# Substitutions in a helical minibinder against a DUF3631 protein

The starting design is a 64-residue minibinder that lays two helices against its target, a DUF3631 domain-containing protein from Pseudoroseomonas deserti. All structures and binding outcomes here are computed, not measured in an assay.

Target sequence: MELASFPRVPLVDLRHAPDEESGSKRPQPCMPVLIEELIASSGKPYISAQLLSSPDLCSLLEDMRIVPPRTRALKGVLEVLGFRLLGRVTVEGTPRRYWSRQPALFIRPSGLPDMKAIRHWHLTGRQA

Starting binder: HSEEERRERRAMIEVLNMLIDRLKSKIAKIEESGGGSDASKAEIESLERRANNAQASIRYLLAQ

Computed backbone of the complex, before any changes:
């Protein structure tokens, strides 16, 4: 029972066996793949590799009718994707927990989060 | 409950398919722009890997 390998064309036309295989590896969980691609394609400065608002990410998932992971599970996914927690910052009257793959953009020399830099990036997508 | 789970899986598959379509569209635009350079080939390969990864996630969801 050996179907053809995984081709680059439409999903349904292709053979990539559910993996054959016996003793084969399990596929990766889909949530990290989904979140990675949403970050890459969202176009929003607060849903990006530089700055990620976790409540806004969850709202995006809900708008797509996908149940967001609970807080502990979401933390695990974001850490696997290379995000570090920055902290909670209020932007436009709403407190939000922020994460970043490039935390140096948002950490002061003191080691504390730069709340002004986080807010500026959330609003503009640019470093202050 | 079980019906909700199937609806959620379907929603995830729909979003992943949309994302794959966007990746394929970007590949086509690079090829249309004269995608023979080494940089263009590397970008296309990266986009193809991402599309394949999303497709593997769809297969996982369909096997549930």
């Amino acid at each position: 029972m050996e179907l053809a390998s995984f081709p680059r064309v439409p999903l349904v036309d292709l053979r990539h066996a559910p993996d054959e295989e016996s003793g084969s590896k399990r596929p990766q969980p889909c949530m990290p793949v989904l979140i990675e691609e949403l970050i890459a394609s969202s176009g929003k400065p607060y849903i990006s590799a530089q700055l990620l608002s976790s409540p806004d990410l969850c709202s995006l998932l809900e708008d797509m009718r996908i149940v967001p992971p609970r807080t502990r599970a979401l933390k695990g996914v974001l850490e696997v994707l290379g995000f570090r927690l920055l902290g909670r910052v209020t932007v436009e009257g709403t407190p939000r927990r922020y994460w970043s793959r490039q935390p140096a953009l948002f950490i002061r020399p003191s080691g504390l989060p730069d709340m002004k830099a986080i807010r500026h990036w959330h609003l503009t997508g640019r470093q202050a | 409950h079980s019906e909700e789970e199937r609806r959620e899986r379907r929603a995830m598959i729909e979003v992943l398919n949309m994302l794959i379509d966007r990746l394929k569209s970007k590949i086509a635009k690079i090829e249309e722009s004269g995608g023979g350079s080494d940089a263009s080939k590397a970008e296309i390969e990266s986009l193809e890997r991402r599309a394949n990864n999303a497709q593997a996630s769809i297969r996982y969801l369909l096997a549930q």

Along binder helix 1, Glu8 and Ala11 rest on target loop residues Val67 and Arg65, respectively. Met12, Val15, Leu16 and Leu19 follow, covering a mostly hydrophobic target surface of Cys30, Leu34, Glu37, Leu38, Met64 and Ile66. From helix 2, Arg50 forms a salt bridge with target Glu37, Ser57 and Leu61 meet target Cys30, and Tyr60 touches target Pro27.

Each variant is built from and compared with the reference, the best design so far.

## S57G

S57G in the binder is expected to lower affinity for the target. Ser57 on helix 2 lies against target Cys30, whereas the variant cannot be placed reliably. Glycine removes that side chain and tends to destabilize helices, and either effect could contribute. Ser57 stays.

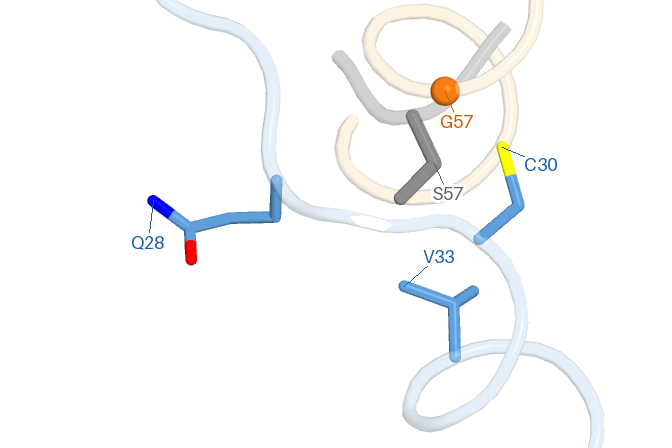
S57G beside target Gln28, Cys30 and Val33, with the old residue gray, the new orange and the target blue. Here and below, any dashes link polar atoms that lie close in one sampled model; only those that persist from model to model count as bonds in the text.

## R50H

Predicted engagement of the target by the R50H variant wanes sharply, and no dependable pose emerges. Histidine is shorter than arginine and mostly uncharged at neutral pH, so it probably cannot sustain the salt bridge to target Glu37. Arg50 stays.

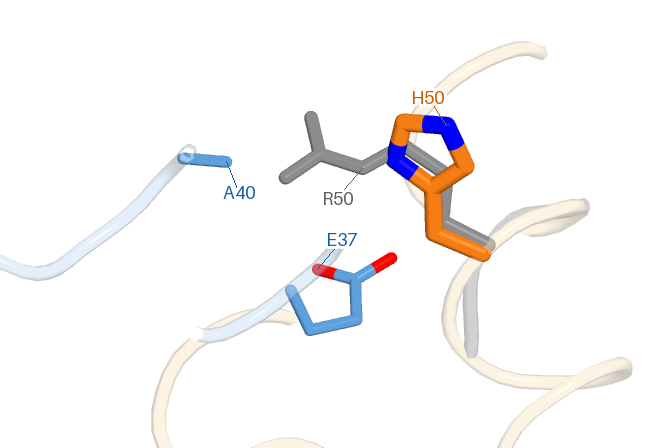
R50H laid onto the reference pose, with target Glu37 and Ala40.

## M12Q

The M12Q substitution is predicted to enhance affinity. Met12 touches target Cys30 and Ile66, while glutamine, similar in length but polar at its tip, touches Leu34 and Ile66. The binder shifts, bringing its Glu8 against target Ile66 and letting its Arg22 hydrogen-bond to target Ser41, so the benefit may be partly indirect. This variant becomes the reference.

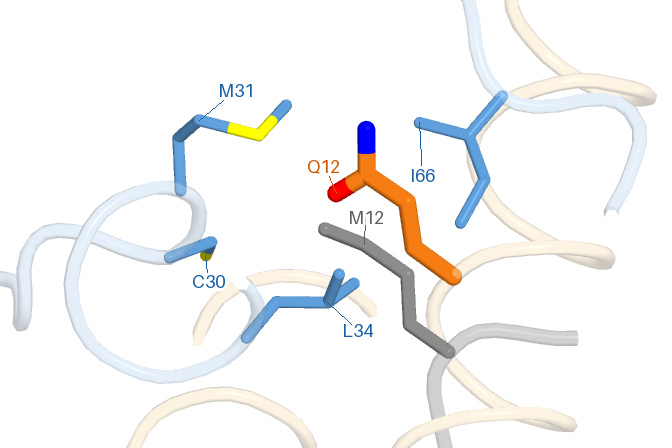
M12Q among target Cys30, Met31, Leu34 and Ile66.

## L19F

L19F in the binder is expected to lower affinity greatly. Leu19 nestles against target Glu37 and Leu38, and the variant has no convincing placement. The rigid ring may be too bulky for the way this reference sits. Leucine is kept.

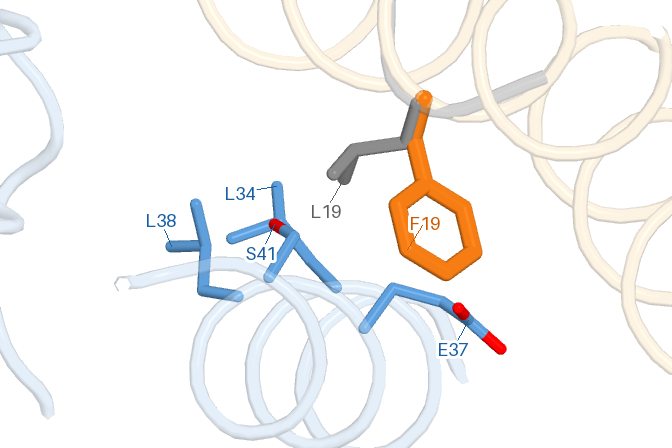
L19F laid onto the reference pose, with target Leu34, Glu37, Leu38 and Ser41.

## L16F

Modelled engagement by the L16F variant intensifies markedly. Leu16 reaches only target Leu34, but in a shifted pose phenylalanine spans Cys30, Val33 and Leu34. The ring plausibly buries more of this nonpolar face of the target helix. The reference now carries M12Q/L16F.

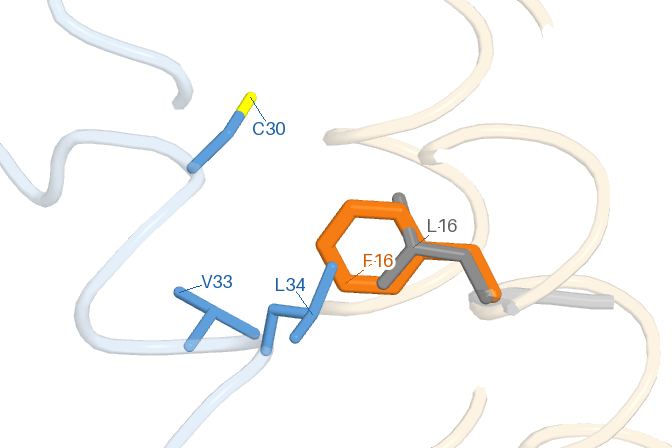
L16F with target Cys30, Val33 and Leu34, the old binder laid onto the new pose.

## E8L/Q12A

The E8L/Q12A substitutions greatly reduce predicted affinity. In the reference, binder Glu8 touches target Ile66 and hydrogen-bonds to the Val67 backbone, while binder Gln12 lies against target Leu34 and Ile66. The variant finds no reliable pose. Leucine's side chain cannot hydrogen-bond and alanine has little reach, but their effects cannot be separated. Neither is kept.

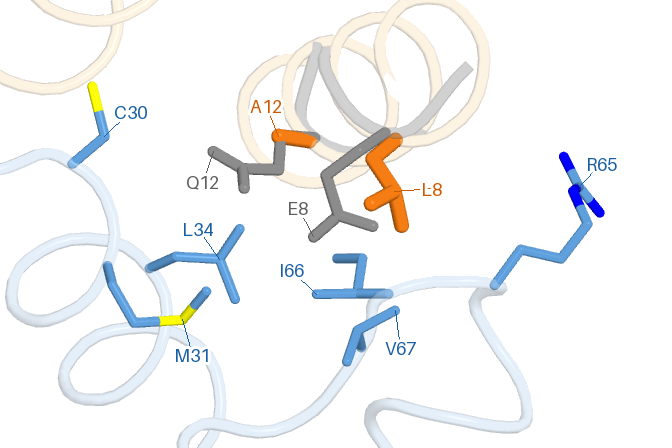
E8L/Q12A laid onto the reference pose, with target residues including Leu34, Ile66 and Val67.

## K26R

K26R in the binder is expected to leave affinity essentially intact. Although the pose shifts, this helix 1 position keeps its charge and makes no steady target contact with either residue. The reference stands.

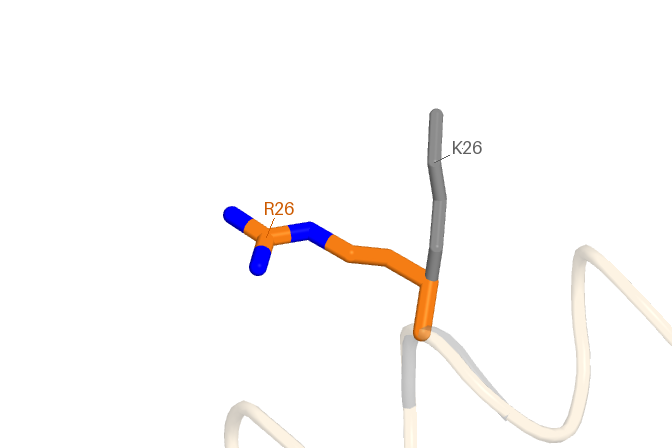
K26R, the old binder laid onto the new pose, with no target residue near enough to draw.

## A54N

Predicted engagement by the A54N variant wanes steeply. Ala54 on helix 2 has no lasting target contact, whereas asparagine meets target Glu37 in a shifted pose. An added contact need not help: this one may crowd the salt-bridge partner of binder Arg50. Alanine stays.

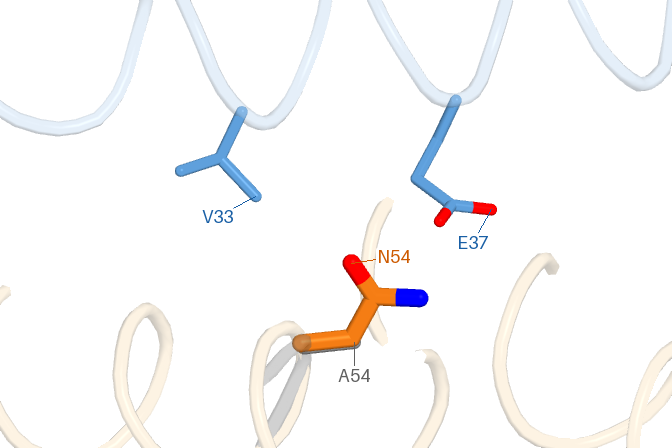
A54N with target Val33 and Glu37, the old binder laid onto the new pose.

## L19F on the M12Q/L16F reference

The L19F substitution greatly reduces computed affinity in this background too. Leu19 still rests on target Glu37 and Leu38, and the variant again cannot be positioned with confidence, consistent with limited room in this pose. It is set aside.

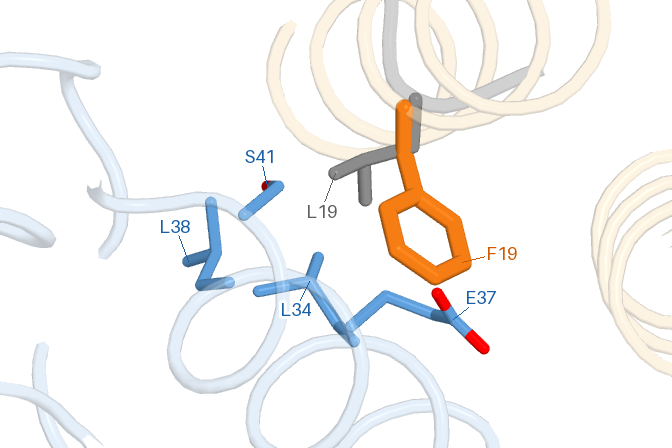
L19F laid onto the reference pose, beside target Leu34, Glu37, Leu38 and Ser41.

## R22Y

R22Y in the binder is expected to lower affinity substantially. Arg22 on helix 1 makes hydrogen bonds to target Ser41, including its backbone, and the variant yields no trustworthy pose. A stiff tyrosine probably cannot reproduce the bonding of arginine's flexible, donor-rich side chain. Arg22 stays.

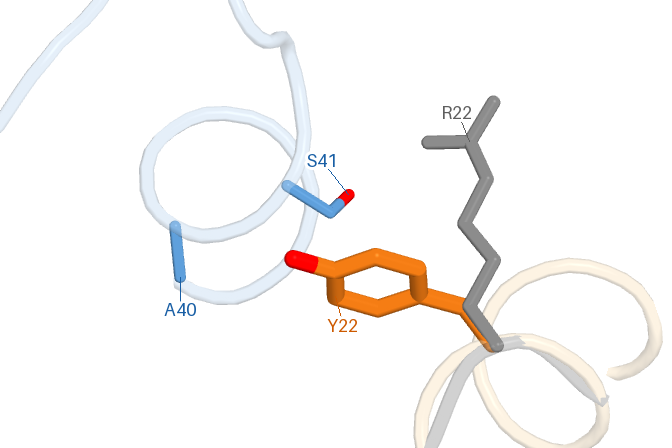
R22Y laid onto the reference pose, with target Ala40 and Ser41.

## D38E/A51I

Modelled engagement by the D38E/A51I variant persists nearly unchanged. Neither helix 2 position contacts the target steadily, before or after. The pose shifts and a hydrogen bond from binder Arg22 to target Ser41 is lost, suggesting that this bond is dispensable. The pair is not adopted.

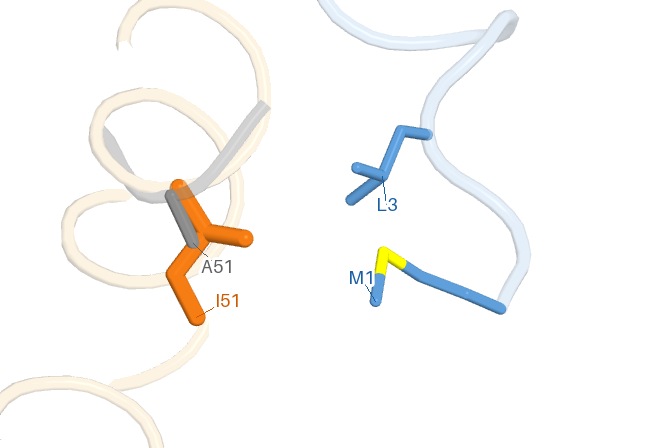
A51I with target Met1 and Leu3, the old binder laid onto the new pose.

## E14I

The E14I substitution is predicted to be roughly neutral for affinity. Neither side chain at this helix 1 position holds a target contact. A shift brings binder Tyr60 onto target Pro29 without evident benefit, and the reference stands.

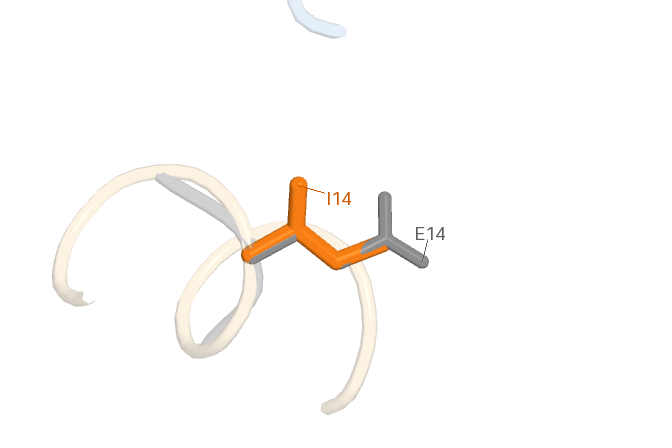
E14I, the old binder laid onto the new pose, with no target residue close enough to show.

## L19F/R22K

L19F/R22K in the binder is expected to lower affinity severely. The reference uses these positions to contact target Glu37, Leu38 and Ser41, while the variant has no reliable placement. L19F alone is already very costly in this background, so the result says little about lysine. Both are dropped.

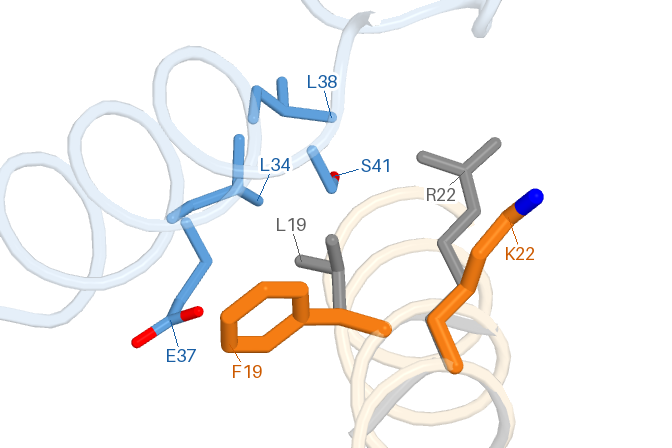
L19F/R22K laid onto the reference pose, with target Leu34, Glu37, Leu38 and Ser41.

## E4R/E8N

Predicted engagement by the E4R/E8N variant intensifies, and the binder adopts a different pose. Early in helix 1, Arg4 lies against target Val67, where Glu4 has no steady partner. Asn8 gives up Glu8's contact with target Ile66 but keeps the bond to the Val67 backbone, rests on Val67 and hydrogen-bonds to target Gln28.

An amide both donates and accepts hydrogen bonds, which may suit these loops, though neither substitution can be credited alone. Both join the reference.

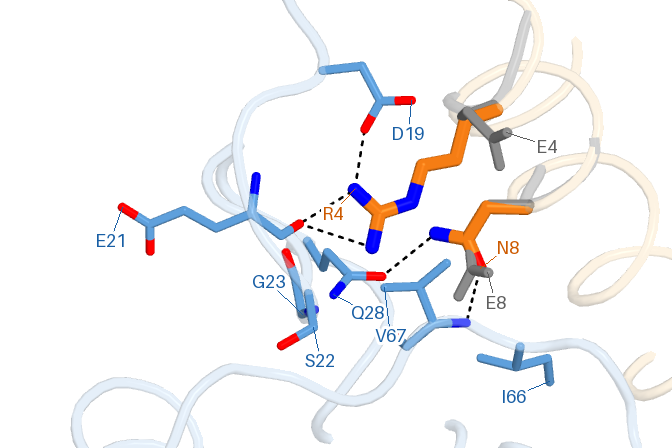
E4R/E8N with target residues including Gln28, Ile66 and Val67, the old binder laid onto the new pose.

## L19F on the E4R/E8N/M12Q/L16F reference

The L19F substitution is now about neutral for predicted affinity. In this reference Leu19 touches only target Glu37, and phenylalanine reaches Leu38 as well. As the pose shifts, target Leu34 gains contact with binder Gln12 and loses it with binder Val15.

The repositioned binder apparently has room for the ring, so a result in one pose may not transfer to another. With no clear gain, Leu19 stays.

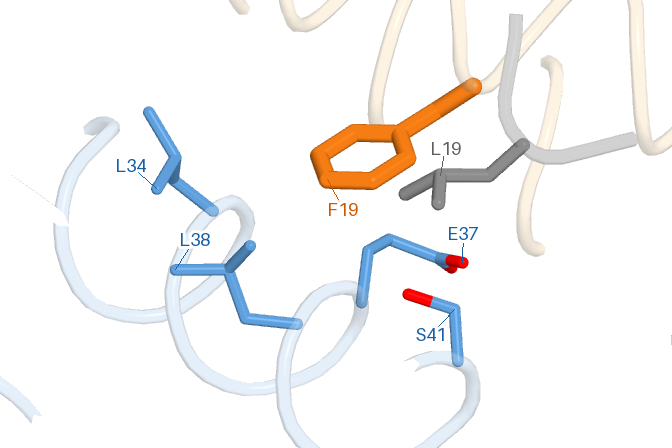
L19F beside target Leu34, Glu37, Leu38 and Ser41.

## E14R

E14R in the binder is expected to leave affinity largely intact. Unlike Glu14, arginine reaches the target, hydrogen-bonding to the Met64 backbone in a shifted pose. That bond may do little more than replace one to water. The reference is unchanged.

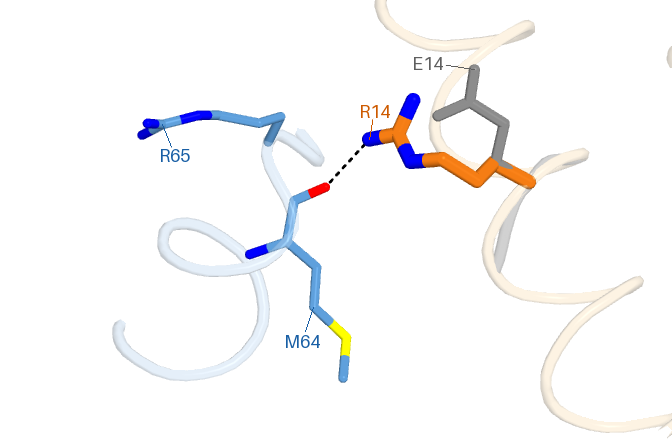
E14R with target Met64 and Arg65, the old binder laid onto the new pose.

## A11S

Computed engagement by the A11S variant stays about the same. Serine keeps alanine's contact with target Arg65 and adds a hydrogen bond to its backbone. The pose shifts: binder Asn52 meets target Leu14, binder Tyr60 moves from target Pro29 to Pro27, and binder Gln12 loses its bond to target Gln28. These changes may cancel out. Ala11 is retained.

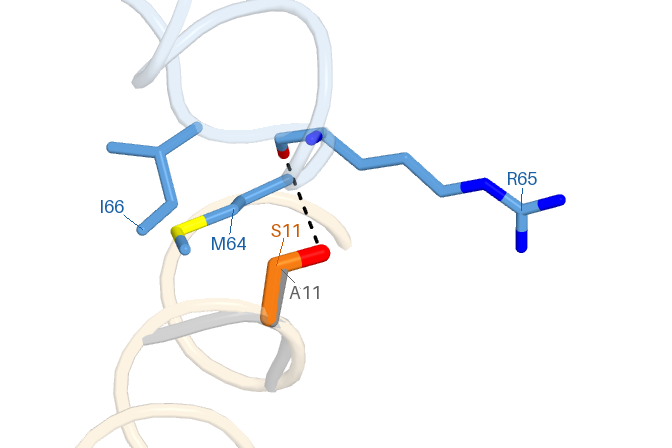
A11S with target Met64, Arg65 and Ile66, the old binder laid onto the new pose.

## The final design: E4R/E8N/M12Q/L16F

The best design overall carries these four substitutions. Its interface is modelled with confidence, and its predicted binding is far better than that of the starting design.

Final binder: HSERERRNRRAQIEVFNMLIDRLKSKIAKIEESGGGSDASKAEIESLERRANNAQASIRYLLAQ

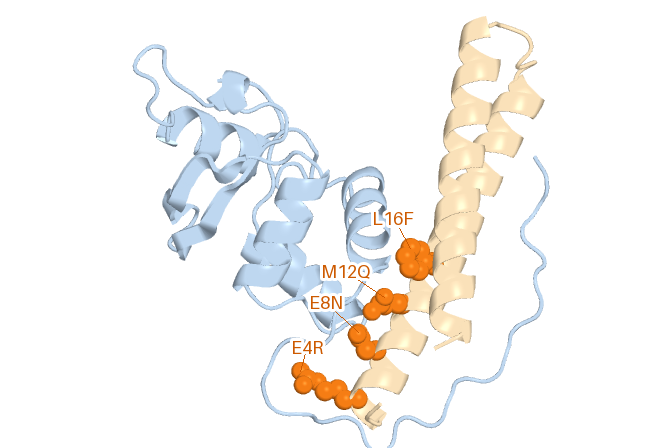
The final complex, with the target pale blue, the binder pale orange and the side chains changed by E4R/E8N/M12Q/L16F as orange spheres.

## What this target wants from a binder

The predictions favor a hydrophobic center, with binder Phe16 across target Cys30, Val33 and Leu34, and binder Val15 against target Leu34, Met64 and Ile66. From helix 2, Ser57, Tyr60 and Leu61 gather around target Cys30.

Around that center they favor well-placed polar side chains. The binder's amides Asn8 and Gln12 bond to target Gln28, its Arg4 (tested only with Asn8) rests on target Val67, and its long, positive Arg50 pairs with target Glu37.

The predictions argue against binder Gly57, His50, Asn54, Tyr22 and the Leu8/Ala12 pair, although all were tried only before E4R/E8N changed the pose. Leucine is the safer choice at binder position 19, where phenylalanine is tolerated only after that change. The substitutions tried at binder positions 11, 14, 26, 38 and 51 bring no clear predicted gain, even when they add a hydrogen bond.